# Mutating a minibinder against 8-oxo-dGTP diphosphatase

The target is 8-oxo-dGTP diphosphatase from Pseudomonadota.

Target sequence: MPNTAPEQHVIALVAVFNSNHELLLLKRPDDVHCGGLWSLPGGKIENNEMPLQAALRELKEETNLSGKIWRHLGKSSHSYADRTLHFLLFVCYCPDISNIHAESEYIWLKRDTLDPYPMPEANKKLIDMLFMDEVDNYLNTL

Starting binder sequence: MTLAELFSREVEAEAKVNGLSEEEEQELRRIFFARLGAFIRRNGGKFLSADYTAAEIVELDELISDAQEEFERALQ

In silico complex, binder last:
């Protein structure tokens, strides 16, 4: 029988800030969903894995960064016709980015300069969270 | 691995990346496991393996997030 509920996935995402308080974006590969758009580091939570563990693994795999001073910032959901994505957003600080290594194109930029960098629709609520007072307080205590 | 083992690893990961003291880690662990125990009792132990659906992961993350908020309040 067909599944009457949409397929669901849980995605851990990381807002990584460097010592200049710039945010890291990665460009999605052209051959995947939303290819050529920019997104936060992250990916699906795997079996035998909880959210912070997934966030740490994805950041390390995608960028070779480890980050510190981790906080769970918020959640968002986005529905497509055939699936629902549940996003779990973390924030972390990475003062030493000298060993960054990503297969994807990447950029560090101030949060208020995101406009020229197209991102998936699903990311809009997550980006809005990056402008909450909670994030300003986080950055001011680094 | 069991849910308890997964939660223990999550506590250890948070303690390591955030530089928690042993006393802070013990408090985080106490809060996590009190909430996990209540969750397991409410669900009749159906979460016995680490092979969870997306809906189950969302429920577990809500439990983790609530525990972290309680922990942050306890630090004040």
């Amino acid at each position: 029988m067909p599944n009457t509920a949409p397929e669901q996935h849980v995605i851990a995402l990381v807002a990584v800030f460097n010592s200049n308080h710039e945010l890291l974006l990665l460009k999605r590969p052209d051959d995947v969903h939303c290819g050529g758009l920019w997104s936060l580091p992250g990916g699906k939570i795997e079996n035998n894995e909880m959210p912070l563990q997934a966030a740490l693994r994805e950041l390390k795999e995608e960028t070779n960064l480890s980050g510190k001073i981790w906080r769970h910032l918020g959640k968002s959901s986005h529905s497509y016709a055939d699936r629902t994505l549940h996003f779990l957003l973390f924030v972390c600080y990475c003062p030493d980015i000298s060993n960054i290594h990503a297969e994807s194109e990447y950029i560090w930029l101030k949060r208020d300069t995101l406009d020229p960098y197209p991102m998936p629709e699903a990311n809009k609520k997550l980006i809005d969270m990056l402008f909450m007072d909670e994030v300003d307080n986080y950055l001011n205590t680094l | 691995m069991t849910l308890a083992e997964l939660f223990s690893r999550e506590v250890e990961a948070e303690a390591k990346v955030n530089g928690l003291s042993e006393e802070e880690e013990q408090e985080l662990r106490r809060i996590f496991f009190a909430r996990l125990g209540a969750f397991i009792r409410r669900n009749g132990g159906k979460f016995l393996s680490a092979d969870y659906t997306a809906a189950e992961i969302v429920e577990l993350d809500e439990l983790i997030s609530d525990a972290q908020e309680e922990f942050e309040r306890a630090l004040q």

All structures here are computer models, and every effect on binding is predicted from them rather than measured.

## E14Y

What happens when E14, in the binder's first helix, becomes tyrosine?

Prediction: The mutant comes out ahead of the starting design. Both side chains lie against target L52, but an aromatic ring probably suits that nonpolar neighbor better than a carboxylate does. Nearby, binder R9 gains a hydrogen bond to target Q53, while binder L6 and F7 lose contact with target M50. The mutant becomes the parent, the design on which further mutations are made.

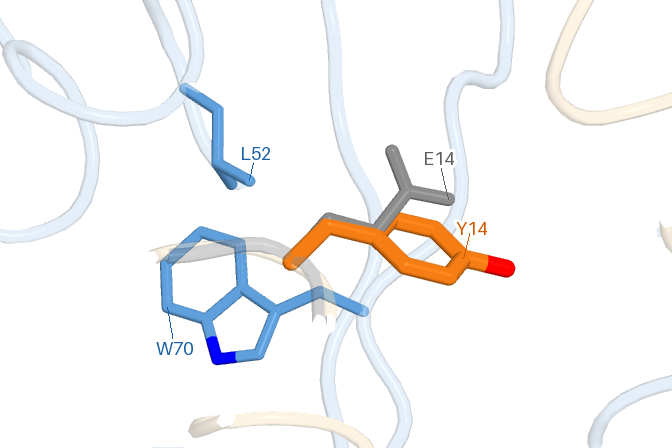
Binder E14Y beside target L52 and W70, with the old side chain in gray, the new one in orange and target residues in blue. The close-ups each come from a single predicted structure, whose polar contacts are dashed; the discussion ignores those that don't recur across predictions.

## I64L

Does it matter whether position 64, in the binder's third helix, holds isoleucine or leucine?

Prediction: I64L is computed to be harmless, with no clear gain. Isoleucine rests against target M50, which leucine only grazes. Binder L6 regains its contact with M50, perhaps making up the difference. The parent keeps I64.

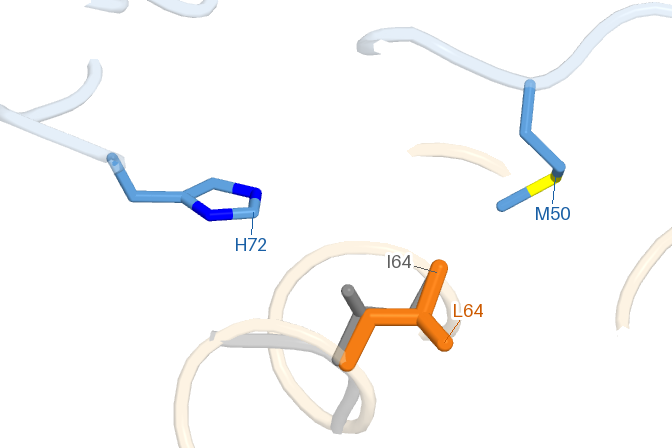
Binder I64L with target M50 and H72.

## Q68E

How does the binder fare with glutamate in place of Q68, further along the third helix?

Prediction: Q68E is predicted to be helpful. Both residues hydrogen-bond to target H72, and binder D61 now also presses against that histidine. A charged carboxylate may be a stronger partner than the amide, particularly with positive target R71 next door. E68 is carried forward.

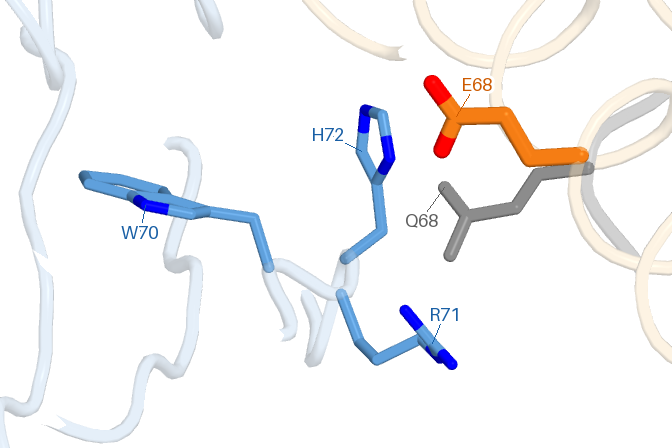
Binder Q68E with target W70, R71 and H72.

## S65A and E72L

What follows from making two polar residues of the third helix nonpolar, with S65A and E72L?

Prediction: The double mutant is a better predicted binder. A65 touches target H72 as serine did. Binder L72 gives up glutamate's salt bridge to target R71 but still lies along the arginine, whose long stem can accommodate a nonpolar neighbor. Binder E68 also settles against R71 and H72 and adds a hydrogen bond to the H72 backbone. That closer fit may explain the gain, though neither mutation can be credited alone. Both join the parent.

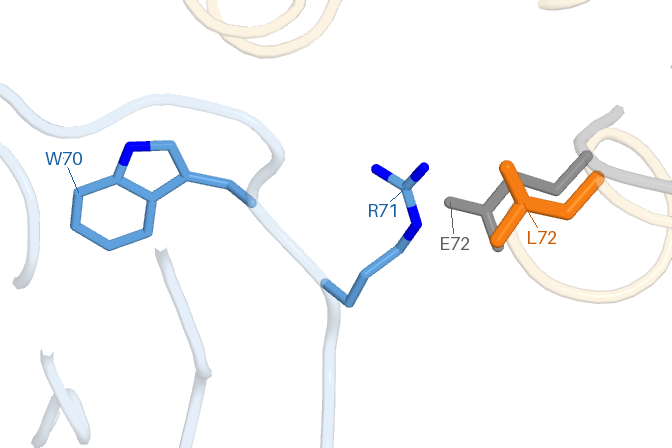
Binder E72L with target W70 and R71.

## N18M and A55H

What is the effect of N18M in the first helix together with A55H in the third?

Prediction: The pair is computed to be unfavorable. Binder N18 hydrogen-bonds to the backbone of target I69 and W70. Methionine's side chain cannot replace those bonds and merely brushes I69, W70 and R71. Binder H55 makes only glancing contact with target Q8, as alanine did, and with target H86. Losing the asparagine's bonds is the likelier cause, but the mutations are not tested apart. Neither is kept.

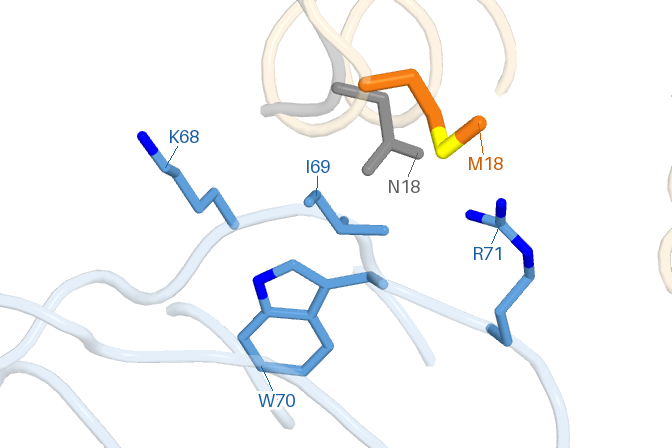
Binder N18M with target K68, I69, W70 and R71.

## L6H and I64L

How does L6H, near the start of the first helix, do in combination with I64L?

Prediction: This mutant comes out ahead. Binder L6 touches target N48, whereas H6 reaches both N48 and M50, plausibly because a polar ring suits an amide and a methionine alike. Binder L64 sits firmly against target H72, which isoleucine only skims. Binder L3, F7 and Y52 also gather around M50, although binder R9 loses its hydrogen bonds to the target. I64L alone was neutral in an earlier parent, so the gain may come from L6H or from the combination. Both are carried forward.

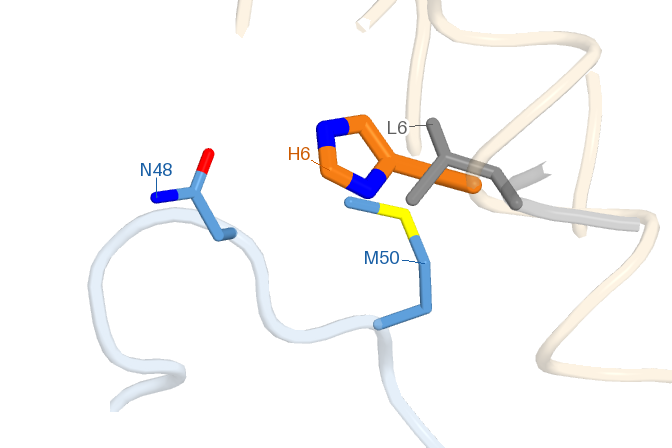
Binder L6H with target N48 and M50.

## E10Y

What does tyrosine do in place of E10, in the binder's first helix?

Prediction: E10Y is predicted to be harmful. Tyrosine keeps the contacts with target M50 and L52 but loses glutamate's hydrogen bonds to the Q53 side chain and the backbone of L52 and Q53. Those target residues lie near the start of a helix, where free backbone NH groups typically welcome a carboxylate. That may be why a swap that helps at position 14 hurts here. E10 stays.

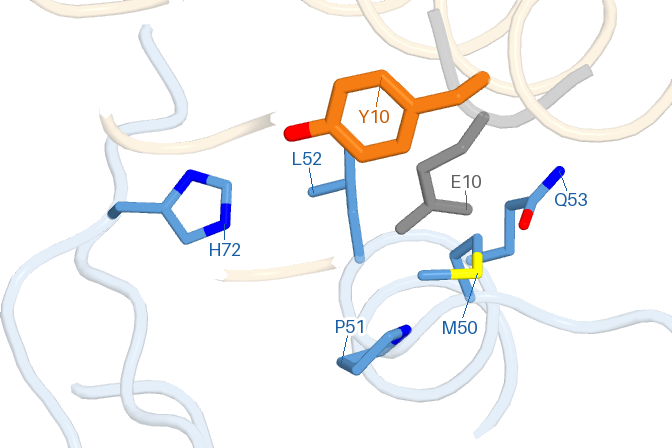
Binder E10Y with target M50, P51, L52, Q53 and H72.

## A54S and E68Q

What comes of pairing A54S with E68Q, both in the third helix?

Prediction: The mutant is a far poorer predicted binder. Binder S54 stays against target Q8 and adds a hydrogen bond to its backbone. Binder Q68 still hydrogen-bonds to target H72, but loses the bond to its backbone and the close fit against R71 and H72. The earlier gain from Q68E makes this reversal a likely contributor, though serine may share the blame. The parent is unchanged.

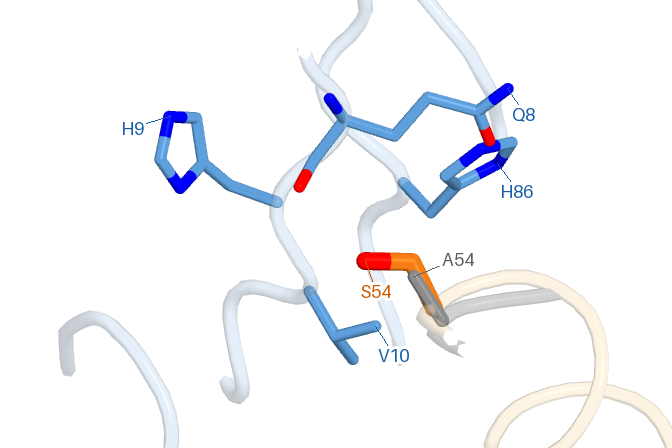
Binder A54S with target Q8, H9, V10 and H86.

## V17A

What happens when V17, in the first helix, shrinks to alanine?

Prediction: The mutation is computed to be neutral. Alanine contacts target L56 and W70 just as valine does, so a methyl group appears to be enough for this nonpolar patch. With nothing gained, the parent retains V17.

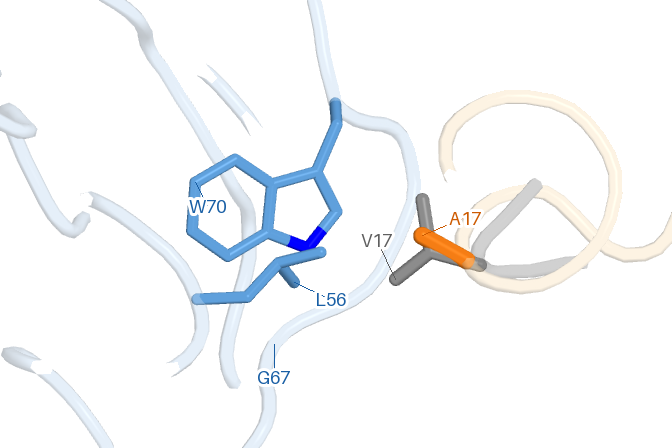
Binder V17A with target L56, G67 and W70.

## V17A and A34R

How does V17A fare when A34R, in the binder's second helix, accompanies it?

Prediction: The combination comes out behind. Binder A17 still meets target L56 and W70, and position 34 has no lasting target contact as either alanine or arginine. Since V17A alone is neutral, A34R or the pairing seems responsible. Binder L3, H6 and Y52 lose touch with target M50, but the contacts do not show how arginine would cause that. Both mutations are dropped.

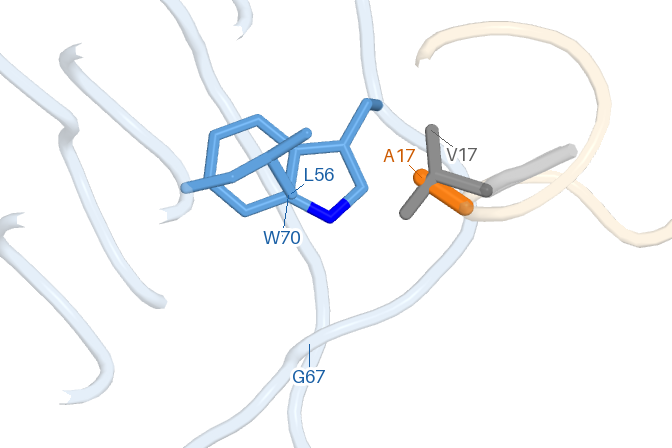
Binder V17A with target L56, G67 and W70.

## A4R and F7I

What do A4R and F7I, both early in the first helix, do together?

Prediction: They are predicted to be harmful. Binder position 4 stays clear of the target either way. The ring of binder F7 lies against target M50, which the shorter isoleucine scarcely reaches, and binder L3, Y52 and I57 also lose M50. Aromatic rings pair well with methionine, so F7I is a plausible cause, although A4R cannot be excluded. The parent stands.

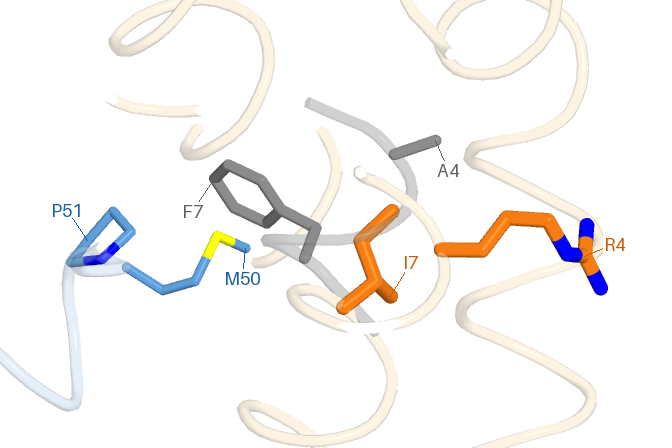
Binder F7I and A4R with target M50 and P51.

## D61L

What is the result of replacing D61, in the third helix, with leucine?

Prediction: D61L is computed to be strongly unfavorable. Leucine preserves the contacts with target P51 and L88 but cannot make aspartate's hydrogen bond to target H72. Binder L3, Y52 and I57 lose target M50 here too. Despite its nonpolar neighbors, this position seems to need a polar partner for the histidine. D61 is retained.

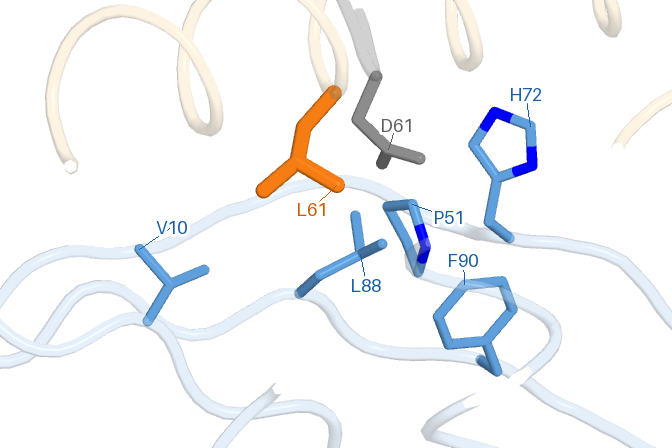
Binder D61L with target V10, P51, H72, L88 and F90.

## A38E

Does adding a negative charge to the second helix, with A38E, change anything?

Prediction: A38E is predicted to be harmless and no more. Neither alanine nor glutamate makes a persistent contact with the target, so the charge probably just faces solvent. The parent keeps A38.

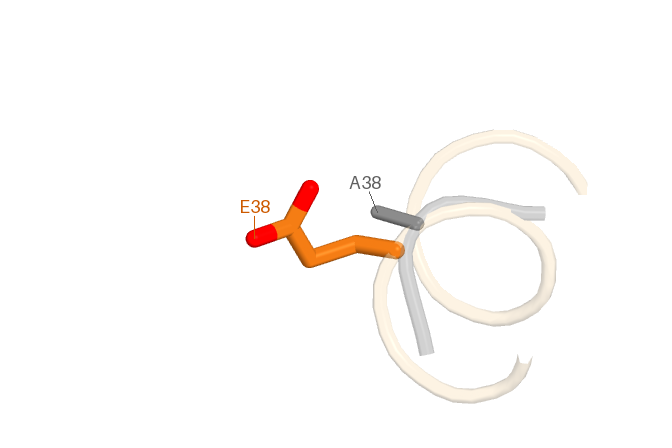
Binder A38E, with no target residue near enough to be drawn.

## E62Q

What happens when E62, in the third helix, trades its carboxylate for an amide?

Prediction: The mutant comes out level with the parent. Glutamate's salt bridge to target K75 becomes a hydrogen bond from glutamine to the same lysine. A neutral polar partner apparently serves about as well as a charged one. E62 remains.

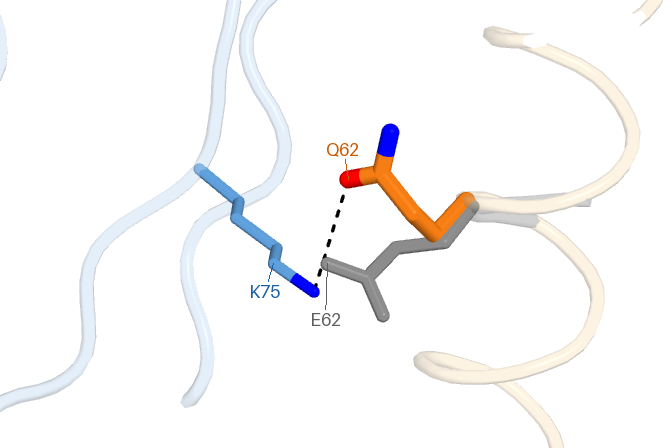
Binder E62Q with target K75.

## D61Y and A65T

How does the third helix respond to D61Y and A65T together?

Prediction: This mutant is a poorer predicted binder. Binder Y61 spreads across target P51, H72, G74, K75, L88 and F90 and hydrogen-bonds to the backbone of L73, G74 and L89. Yet it lacks aspartate's hydrogen bond to H72. Binder T65 touches H72 as alanine does. Together with D61L, this suggests that broader contact does not replace the aspartate, though threonine's share is unknown. Neither mutation is adopted.

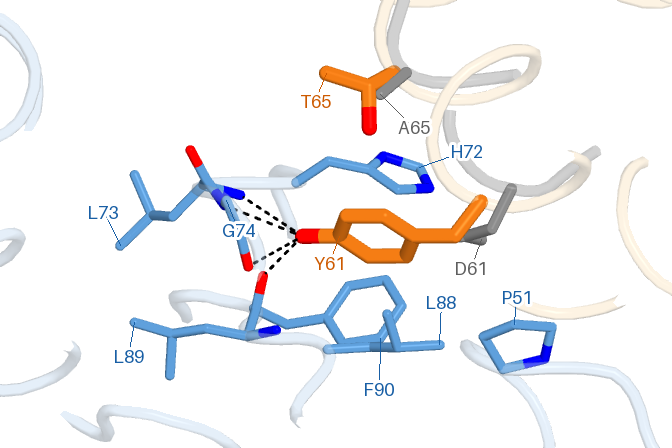
Binder D61Y and A65T with target P51, H72, L73, G74, L88, L89 and F90.

## V17I and A65D

What is the effect of V17I in the first helix combined with A65D in the third?

Prediction: The pair is computed to be about neutral. Binder I17 keeps valine's contacts with target L56 and W70, and binder D65 sits against target H72 without gaining a hydrogen bond. Both positions seem tolerant, unless opposing effects cancel. The parent is unchanged.

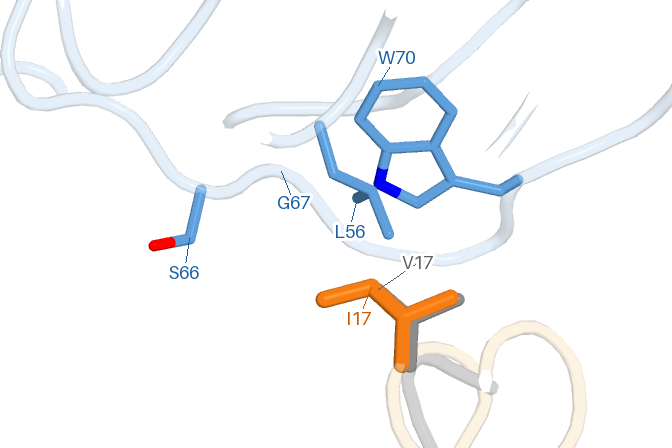
Binder V17I with target L56, S66, G67 and W70.

## The final design and what the target favors

The best design carries L6H, E14Y, I64L, S65A, Q68E and E72L. It is a far better predicted binder than the starting design, and its interface is modelled with confidence.

Final binder sequence: MTLAEHFSREVEAYAKVNGLSEEEEQELRRIFFARLGAFIRRNGGKFLSADYTAAEIVELDELLADAEEEFLRALQ

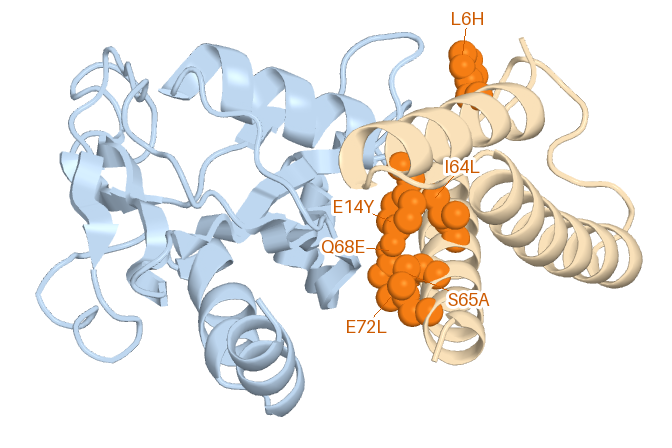
The whole final complex, with the target in pale blue, the binder in pale orange and side chains that differ from the start as orange spheres.

The predictions favor an interface carried by the binder's first and third helices and held by well-placed polar groups. They prefer acidic side chains at binder 61 and 68 for target H72, and glutamate at binder 10 for the backbone of target L52 and Q53. With less certainty, they favor asparagine at binder 18 for the backbone of target I69 and W70.

Around these anchors, the favored design places rings at binder 6 and 7 against target M50, tyrosine at binder 14 against target L52, and leucines at binder 64 and 72 against target H72 and R71, respectively. Of these, only the tyrosine shows a benefit on its own. Small or medium nonpolar residues suffice at binder 17, and either glutamate or glutamine at binder 62 satisfies target K75.

The predictions argue against trading the polar anchors for hydrophobic or aromatic bulk, even when it touches more of the target. They also suggest caution with changes that thin the cluster around target M50, a feature of most of the poorer predicted binders.